# A helical minibinder for a Nocardioides LysR family regulator

The binder covers a mostly helical surface of a LysR family transcriptional regulator from Nocardioides. Small and hydrophobic side chains form the middle of this patch, bordered by charged residues, a short loop and the target's last helix. The binder is an 85-residue miniprotein that lays its third helix across the patch, with its other two helices reaching the edges.

Target sequence, possibly a single domain of the protein: MTPPLTGARLSVSLAEIAAFIALVEHGGFTVAARELHLSQPGFSGRISRLERALGVRLVDRGVRRLTLTAEGRAFLPRARQIIESYAAGASVANG

Starting binder: SEAEMFLKDYENAKKDIAKAIDDANKIAKKLSPKNGKKASKIIDFATEKIKEAAKEPDPEKAHDLISVKWFFAKRQLDKIIEDDQ

Here is the predicted structure of the unmutated complex.
């Protein structure tokens, strides 16, 4: 599926998708950044790059607890599909 | 500067991931023979890809590559460890 031409960018990287998944799975920026071996500003930058590429906000930063926007909740199953598809391909290459 | 931040993040990530790989290898040796071999193949493949990624001259791109390769390897390893009891 091709992203809309009206988006901020035409591409999303696996690093950006992995950051979003880590954020959701760990429930916070600090722990997720550590999991990906990033400083917190570096991690936040990956999330911001993903948001710019998709043209939407995925995370509501105005609250203390991690909260996804409606767009973030809608994107999450797609992000998981991308990770699962890549993992399946990587497993074949390792086999 | 931003360039200095990316380089520092990348150098720290290389150290952290190298330690994580060493730890993963130790765990693989303690698994059942079948699962230990499976885990070692995953670690070896990830190690090779991370070494190839470290040749990337742009530290931001290099960091993205090594973190993605280790992210996926760790997810596979965690499942093997869980299955091994």
């Amino acid at each position: 599926m091709t992203p809309p031409l009206t988006g901020a960018r035409l591409s999303v990287s696996l690093a950006e998708i992995a950051a979003f998944i880590a954020l959701v799975e760990h429930g916070g920026f600090t722990v997720a950044a550590r999991e990906l071996h990033l400083s917190q500003p570096g991690f936040s930058g990956r999330i911001s790059r993903l948001e710019r590429a998709l043209g939407v906000r995925l995370v509501d930063r105005g609250v203390r607890r991690l909260t996804l926007t409606a767009e973030g909740r809608a994107f999450l199953p797609r992000a998981r599909q991308i990770i699962e598809s890549y993992a399946a391909g990587a497993s074949v290459a390792n086999g | 500067s931003e360039a200095e931040m990316f380089l520092k993040d990348y150098e720290n990530a290389k150290k952290d991931i190298a330690k994580a790989i060493d730890d993963a290898n130790k765990i693989a040796k303690k698994l059942s023979p079948k699962n230990g071999k499976k885990a070692s193949k995953i670690i070896d493949f990830a190690t090779e890809k991370i070494k190839e990624a470290a040749k990337e001259p742009d530290p931001e791109k290099a960091h993205d590559l090594i973190s993605v390769k280790w992210f996926f390897a760790k997810r596979q390893l965690d499942k093997i460890i869980e299955d091994d009891q």

All structures and binding outcomes here come from computation, not from measurement. Each round mutates the current lead, initially the starting binder, and is compared with it. Target residues are labelled as such, and all others belong to the binder.

## The central patch and its rim

Round 1 combines F45M in helix 2 with R75F in helix 3. F45 rests against target N94, and R75 forms a salt bridge with target E25. The variant ranks far lower, with no reliable binding pose. Losing the charge pair may contribute, but the two mutations cannot be separated.

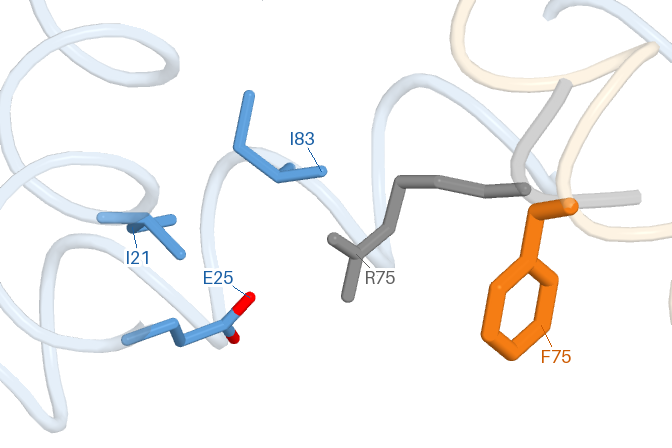
R75F near target I21, E25 and I83, with the old side chain gray, the new one orange and target residues blue. Dashes in these pictures mark polar contacts in a single prediction; a bond that most other predictions lack is treated as absent in the text.

Round 2 makes F71I in helix 3, replacing a ring that sits against target A18 and I83. It comes out far behind in the prediction and has no dependable pose. Isoleucine is hydrophobic too, but shorter and branched near the backbone, so it probably cannot fill the same space.

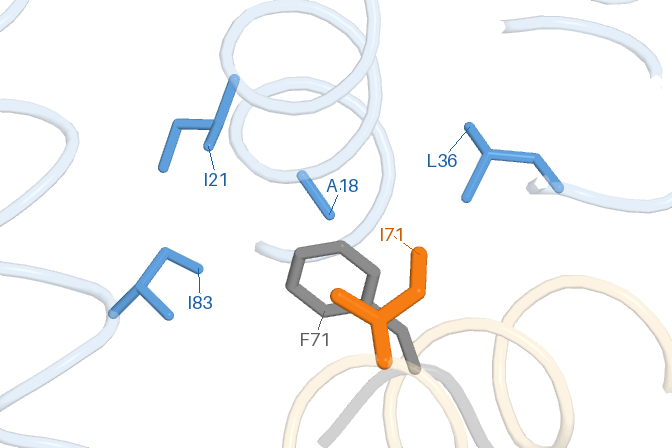
F71I with target A18, I21, L36 and I83.

In round 3, I42V shortens a helix 2 residue that has no lasting contact with the target. The ranking is essentially unchanged. Valine makes no steady contact either, and the lead stays as it is.

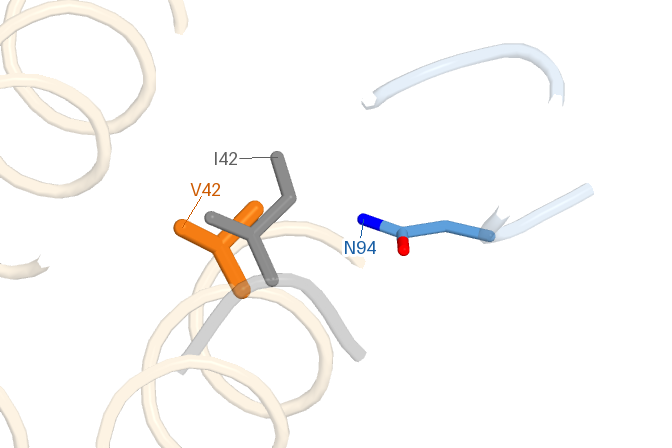
I42V with target N94.

Round 4 pairs D16E in helix 1 with F72V in helix 3. D16 lies against target H37, while F72 touches target I83, Y86 and A87. The pair outperforms the current lead in silico, and both mutations are carried forward. E16 adds a hydrogen bond to target H37, plausibly through its longer reach, and V72 still touches target Y86 and A87. Elsewhere, D9 settles against target S39, H63 hydrogen-bonds to target R46, and R75 lies near the like-charged target R80. Either mutation could account for the gain.

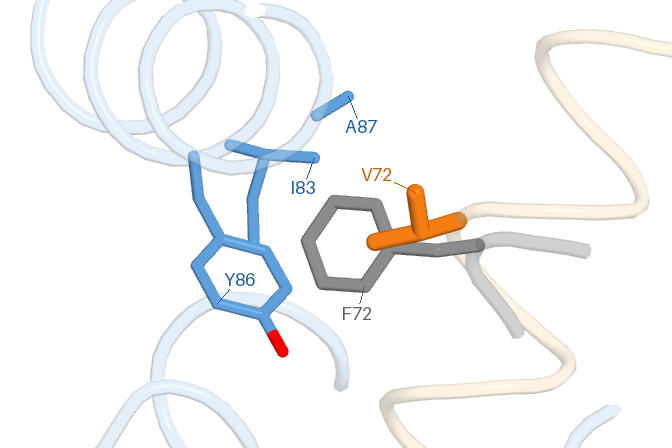
F72V with target I83, Y86 and A87.

Round 5 tests R75M alone, at the arginine that pairs with target E25 and sits close to target R80. The variant is predicted to bind more weakly. Methionine lies against target I83 and E84, and Q76 gains a hydrogen bond to the backbone of target A87, while H63 loses its bond to target R46. The salt bridge seems to be worth more than the new contacts and the relief from a nearby positive charge.

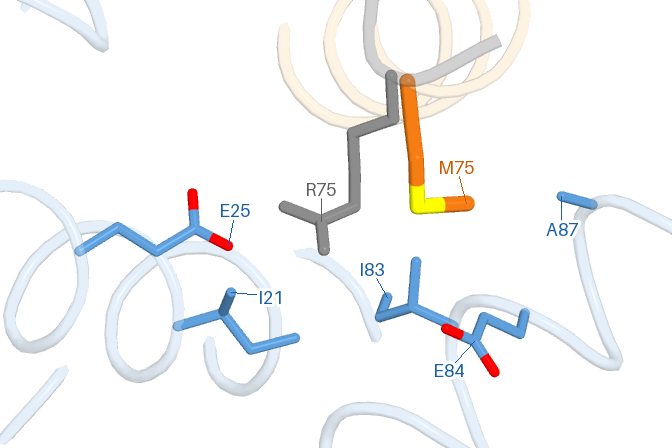
R75M with target I21, E25, I83, E84 and A87.

## The target loop and the groove beside it

Round 6 introduces D9F in helix 1. D9 touches target L38 and S39 and hydrogen-bonds to both the side chain and backbone of that serine. This design ranks much lower, and the prediction cannot place it with confidence. A bulky ring cannot make those hydrogen bonds and may also crowd the loop.

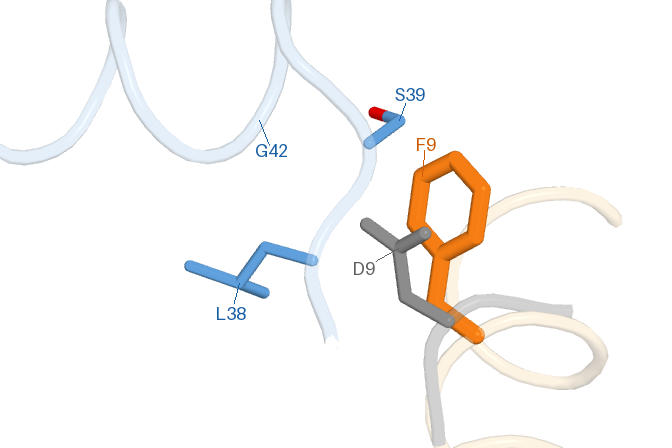
D9F with target L38, S39 and G42.

Round 7 changes two residues, E16L and K74R. E16 both touches and hydrogen-bonds to target H37, whereas K74 in helix 3 has no steady partner. The variant underperforms in silico. L16 keeps the touch without the bond, and R74 finds no partner. D9 also loses contact with target L38, and H63 its bond to target R46. The missing histidine bond is a plausible cause, though E16L is not tested alone.

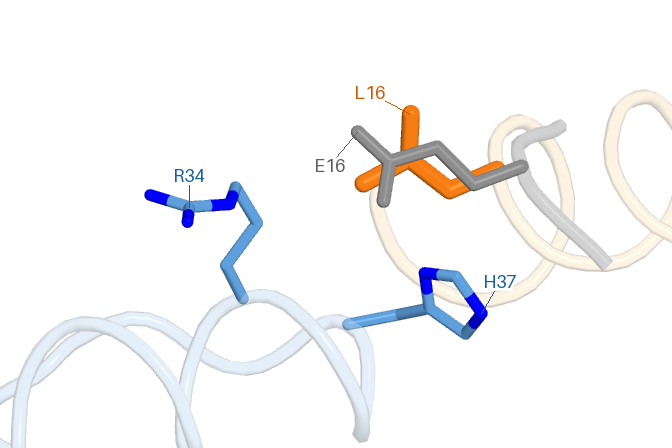
E16L with target R34 and H37.

Round 8 tries V68Y, where the helix 3 valine sits on target L14 and A15. The variant ranks about level and is not kept. Tyrosine retains those contacts and reaches target Y86, and D64 gains a salt bridge to target R49, but D9 loses part of its hold on the loop. Gains and losses may cancel.

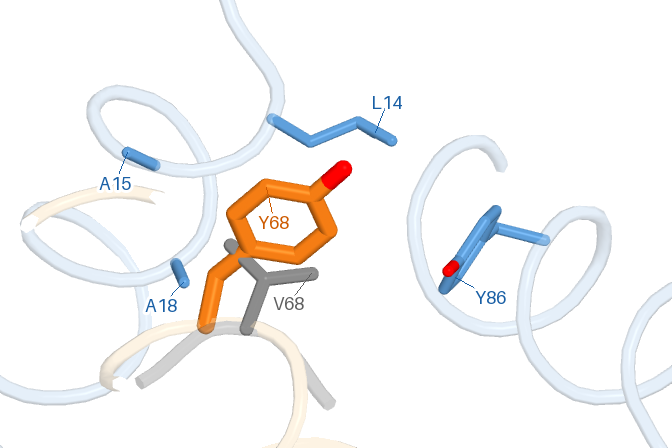
V68Y with target L14, A15, A18 and Y86.

In round 9, F71L replaces the ring that now contacts target A18, I21 and I83. Predicted binding is far weaker, and no convincing pose emerges. Together with isoleucine, this suggests that hydrophobicity is not enough and that the site wants the size and flat shape of phenylalanine.

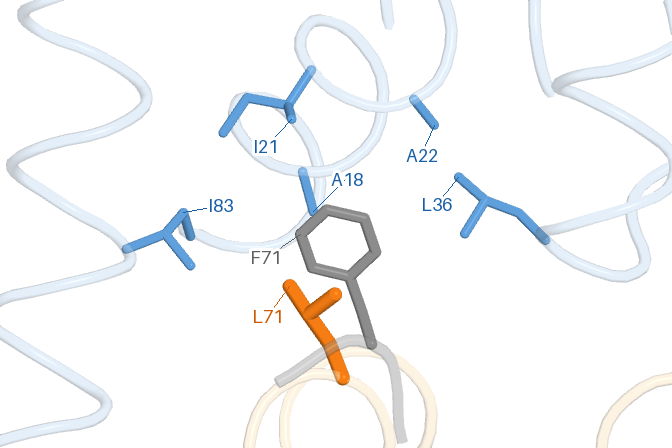
F71L with target A18, I21, A22, L36 and I83.

## The last helix and the arginine edge

Round 10 reverses a charge in helix 3 with K69E, at a lysine that hydrogen-bonds to target Y86. The variant comes out ahead in the prediction and becomes the current lead. Glutamate also bonds to the tyrosine and now lies against it. A carboxylate is a good acceptor for a tyrosine hydroxyl, which may explain the gain along with the closer fit.

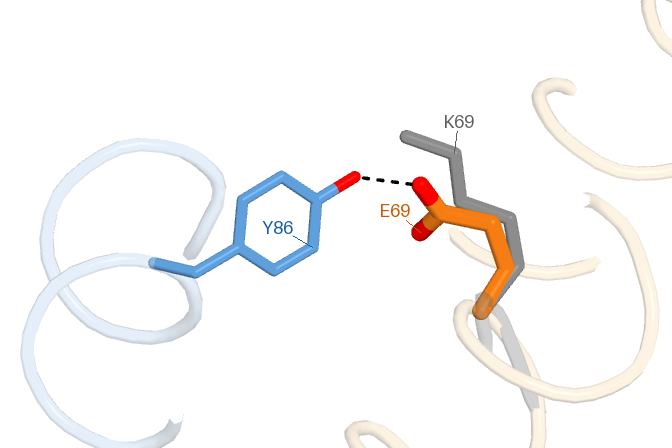
K69E with target Y86.

Round 11 makes D64T, replacing a helix 3 aspartate that touches target A15 and forms a salt bridge with target R46. It underperforms by a wide margin in silico. Threonine keeps the alanine contact, but the salt bridge goes, as does the hydrogen bond from S67 to the same arginine. Target R46 probably needs a negative partner here.

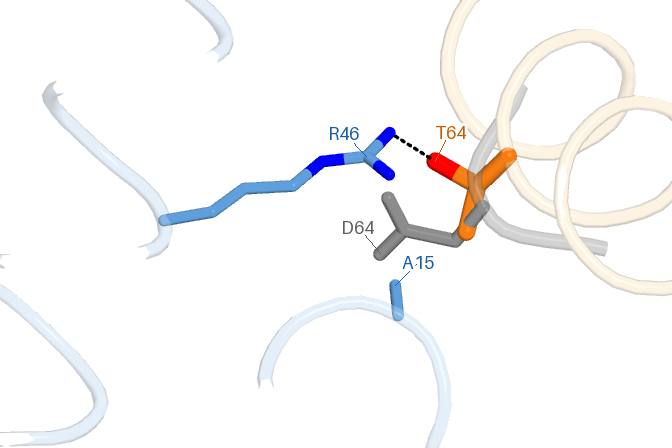
D64T with target A15 and R46.

Round 12 combines F45Y with I66M. F45 now rests on target A90, and I66 in helix 3 has no regular target contact. The prediction shows no real difference, so neither is kept. Y45 sits on the same alanine and M66 stays uninvolved, while some contacts from D9 to the loop and from H63 to target R46 drop away.

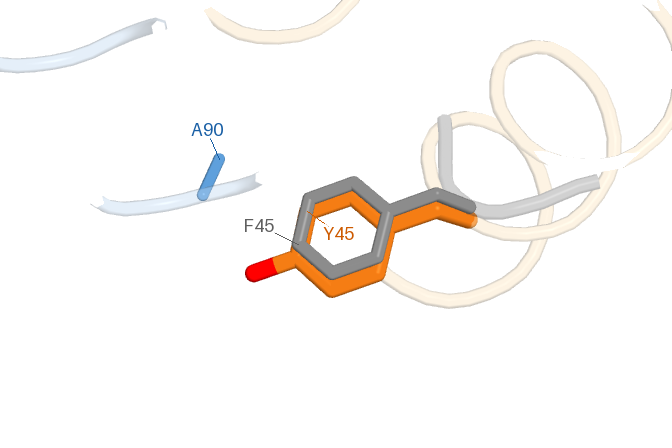
F45Y with target A90.

Round 13 brings together E60Y and F71R, both in helix 3. E60 pairs with target R49, and F71 contacts target A18, I21, L36 and I83. The design ranks far below the current lead and lacks a trustworthy pose. A charge in the hydrophobic pocket is likely costly, but a salt bridge is removed at the same time.

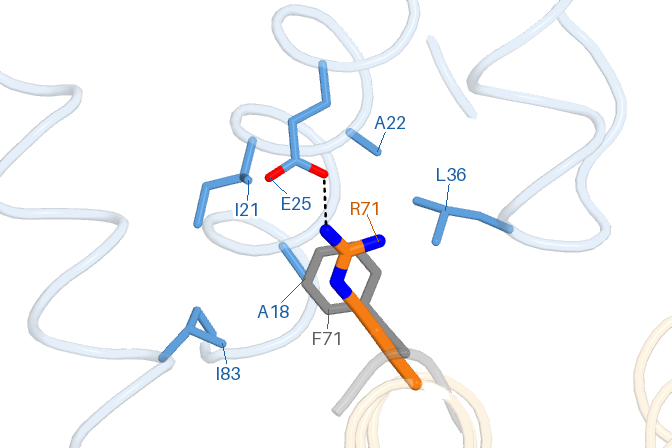
F71R with target A18, I21, A22, E25, L36 and I83.

Round 14 pairs A3E, at a helix 1 position with no steady contact, with F45Y, at the ring on target A90. The variant ranks about the same and is set aside. E3 engages nothing consistently. Y45 adds a hydrogen bond to the backbone of target A90, while H63 loses its bond to target R46.

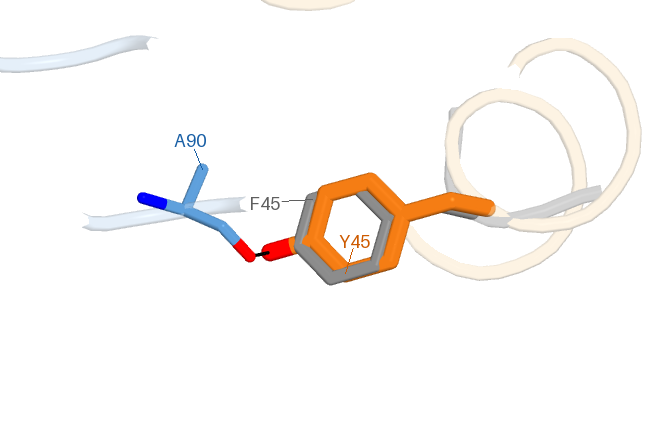
F45Y with target A90.

## The flanks and the outer face

Round 15 applies D9K and E69L. D9 holds target L38 and S39, and E69 touches and hydrogen-bonds to target Y86. The variant falls far behind in the prediction, with its pose uncertain. Both mutations remove a hydrogen-bonding carboxylate. Round 6 makes position 9 a likely culprit, but E69L may contribute.

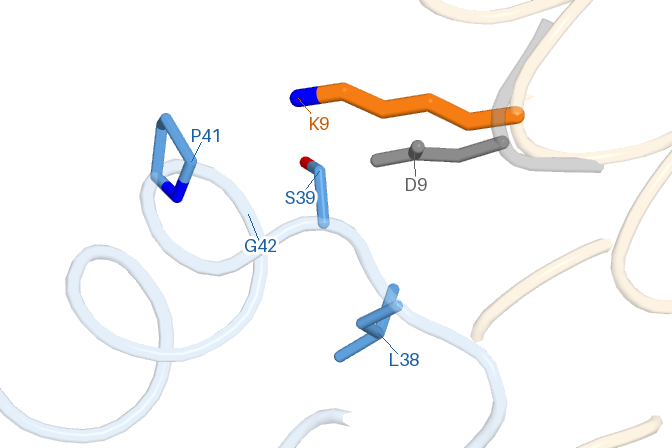
D9K, laid onto the earlier design's pose, with target L38, S39, P41 and G42.

Round 16 combines F45Y with S67A in helix 3. F45 touches target A90, and S67 hydrogen-bonds to target R46. The variant is predicted to bind much more tightly and becomes the current lead. Y45 contacts target A90 and N94, and A67 only grazes target L36. H63 loses its bond to target R46, but E60 gains a salt bridge to it. Alanine favors helices and may free the arginine for a charged partner. The level results with F45Y in rounds 12 and 14 point toward S67A or the combination, though neither mutation is tested alone.

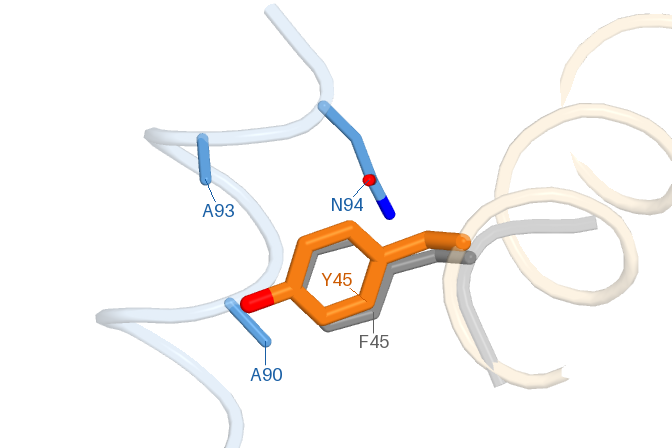
F45Y with target A90, A93 and N94.

Round 17 makes E11L at a helix 1 position away from the target. The ranking holds about steady, and the lead is unchanged. Leucine makes no stable contact, and Q76 loses its packing against target A87 at no apparent cost.

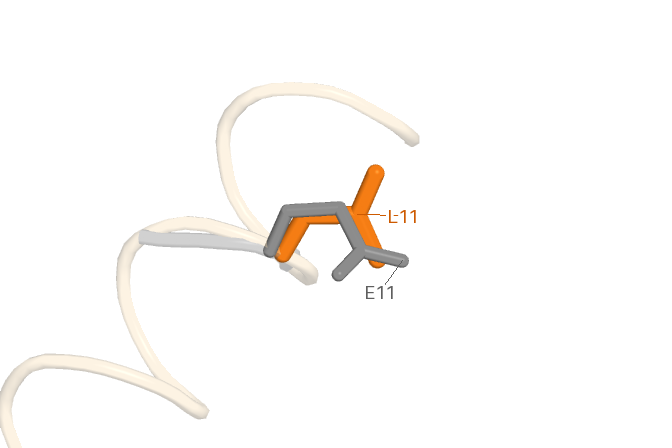
E11L, with no target residue close enough to be drawn.

Round 18 tries A18P in the binder's helix 1 and D78K in helix 3, neither at a steady contact. The variant performs comparably in silico and is not kept. Both positions remain uninvolved, and Q76 loses its hydrogen bond to the backbone of target A87. Proline usually disrupts helices, so this result should not be read as evidence of stability.

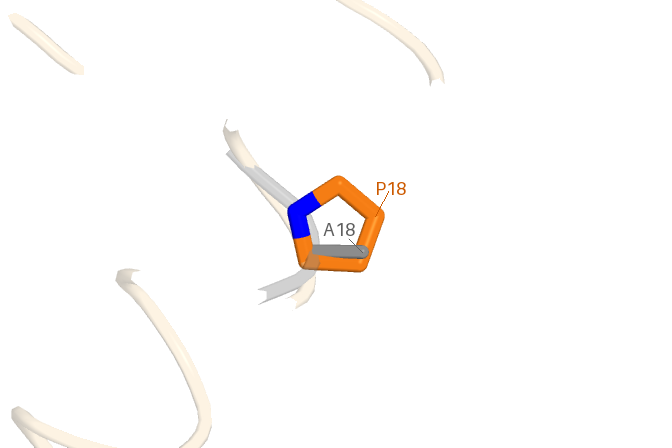
A18P, with no target residue close enough to be drawn.

## The whole interface

The best design is the round 16 lead, carrying D16E, F45Y, S67A, K69E and F72V. It ranks far higher than the starting binder, and its interface is predicted with confidence.

Final binder: SEAEMFLKDYENAKKEIAKAIDDANKIAKKLSPKNGKKASKIIDYATEKIKEAAKEPDPEKAHDLIAVEWFVAKRQLDKIIEDDQ

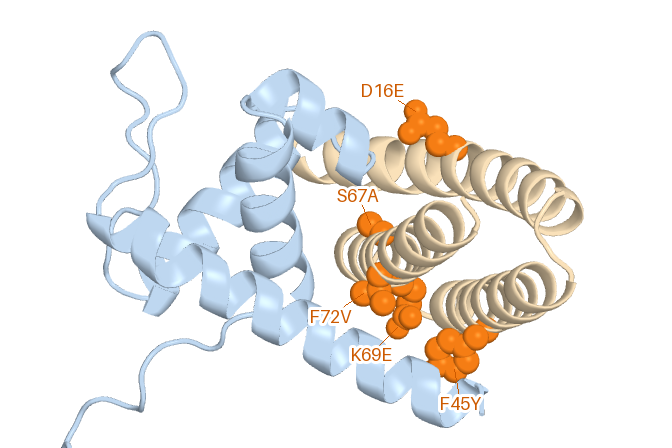
The final complex, with the target pale blue, the binder pale orange and side chains that differ from the start as orange spheres.

The predictions favor a phenylalanine at binder position 71, filling the pocket of target A18, I21, L36 and I83. Around it they favor matched polar groups: D9 on target S39, D64 on target R46, E69 on target Y86 and R75 on target E25. With less direct evidence, they support E16 on target H37, E60 on target R46 and R49, and a small alanine at 67 together with Y45.

Position 68 accepts valine or tyrosine, valine suffices at 72, and mutations away from the interface change little. The predictions argue against aliphatic substitutes for F71, against a bulky ring at 9, and against trading the salt bridges at 64 and 75 for neutral side chains.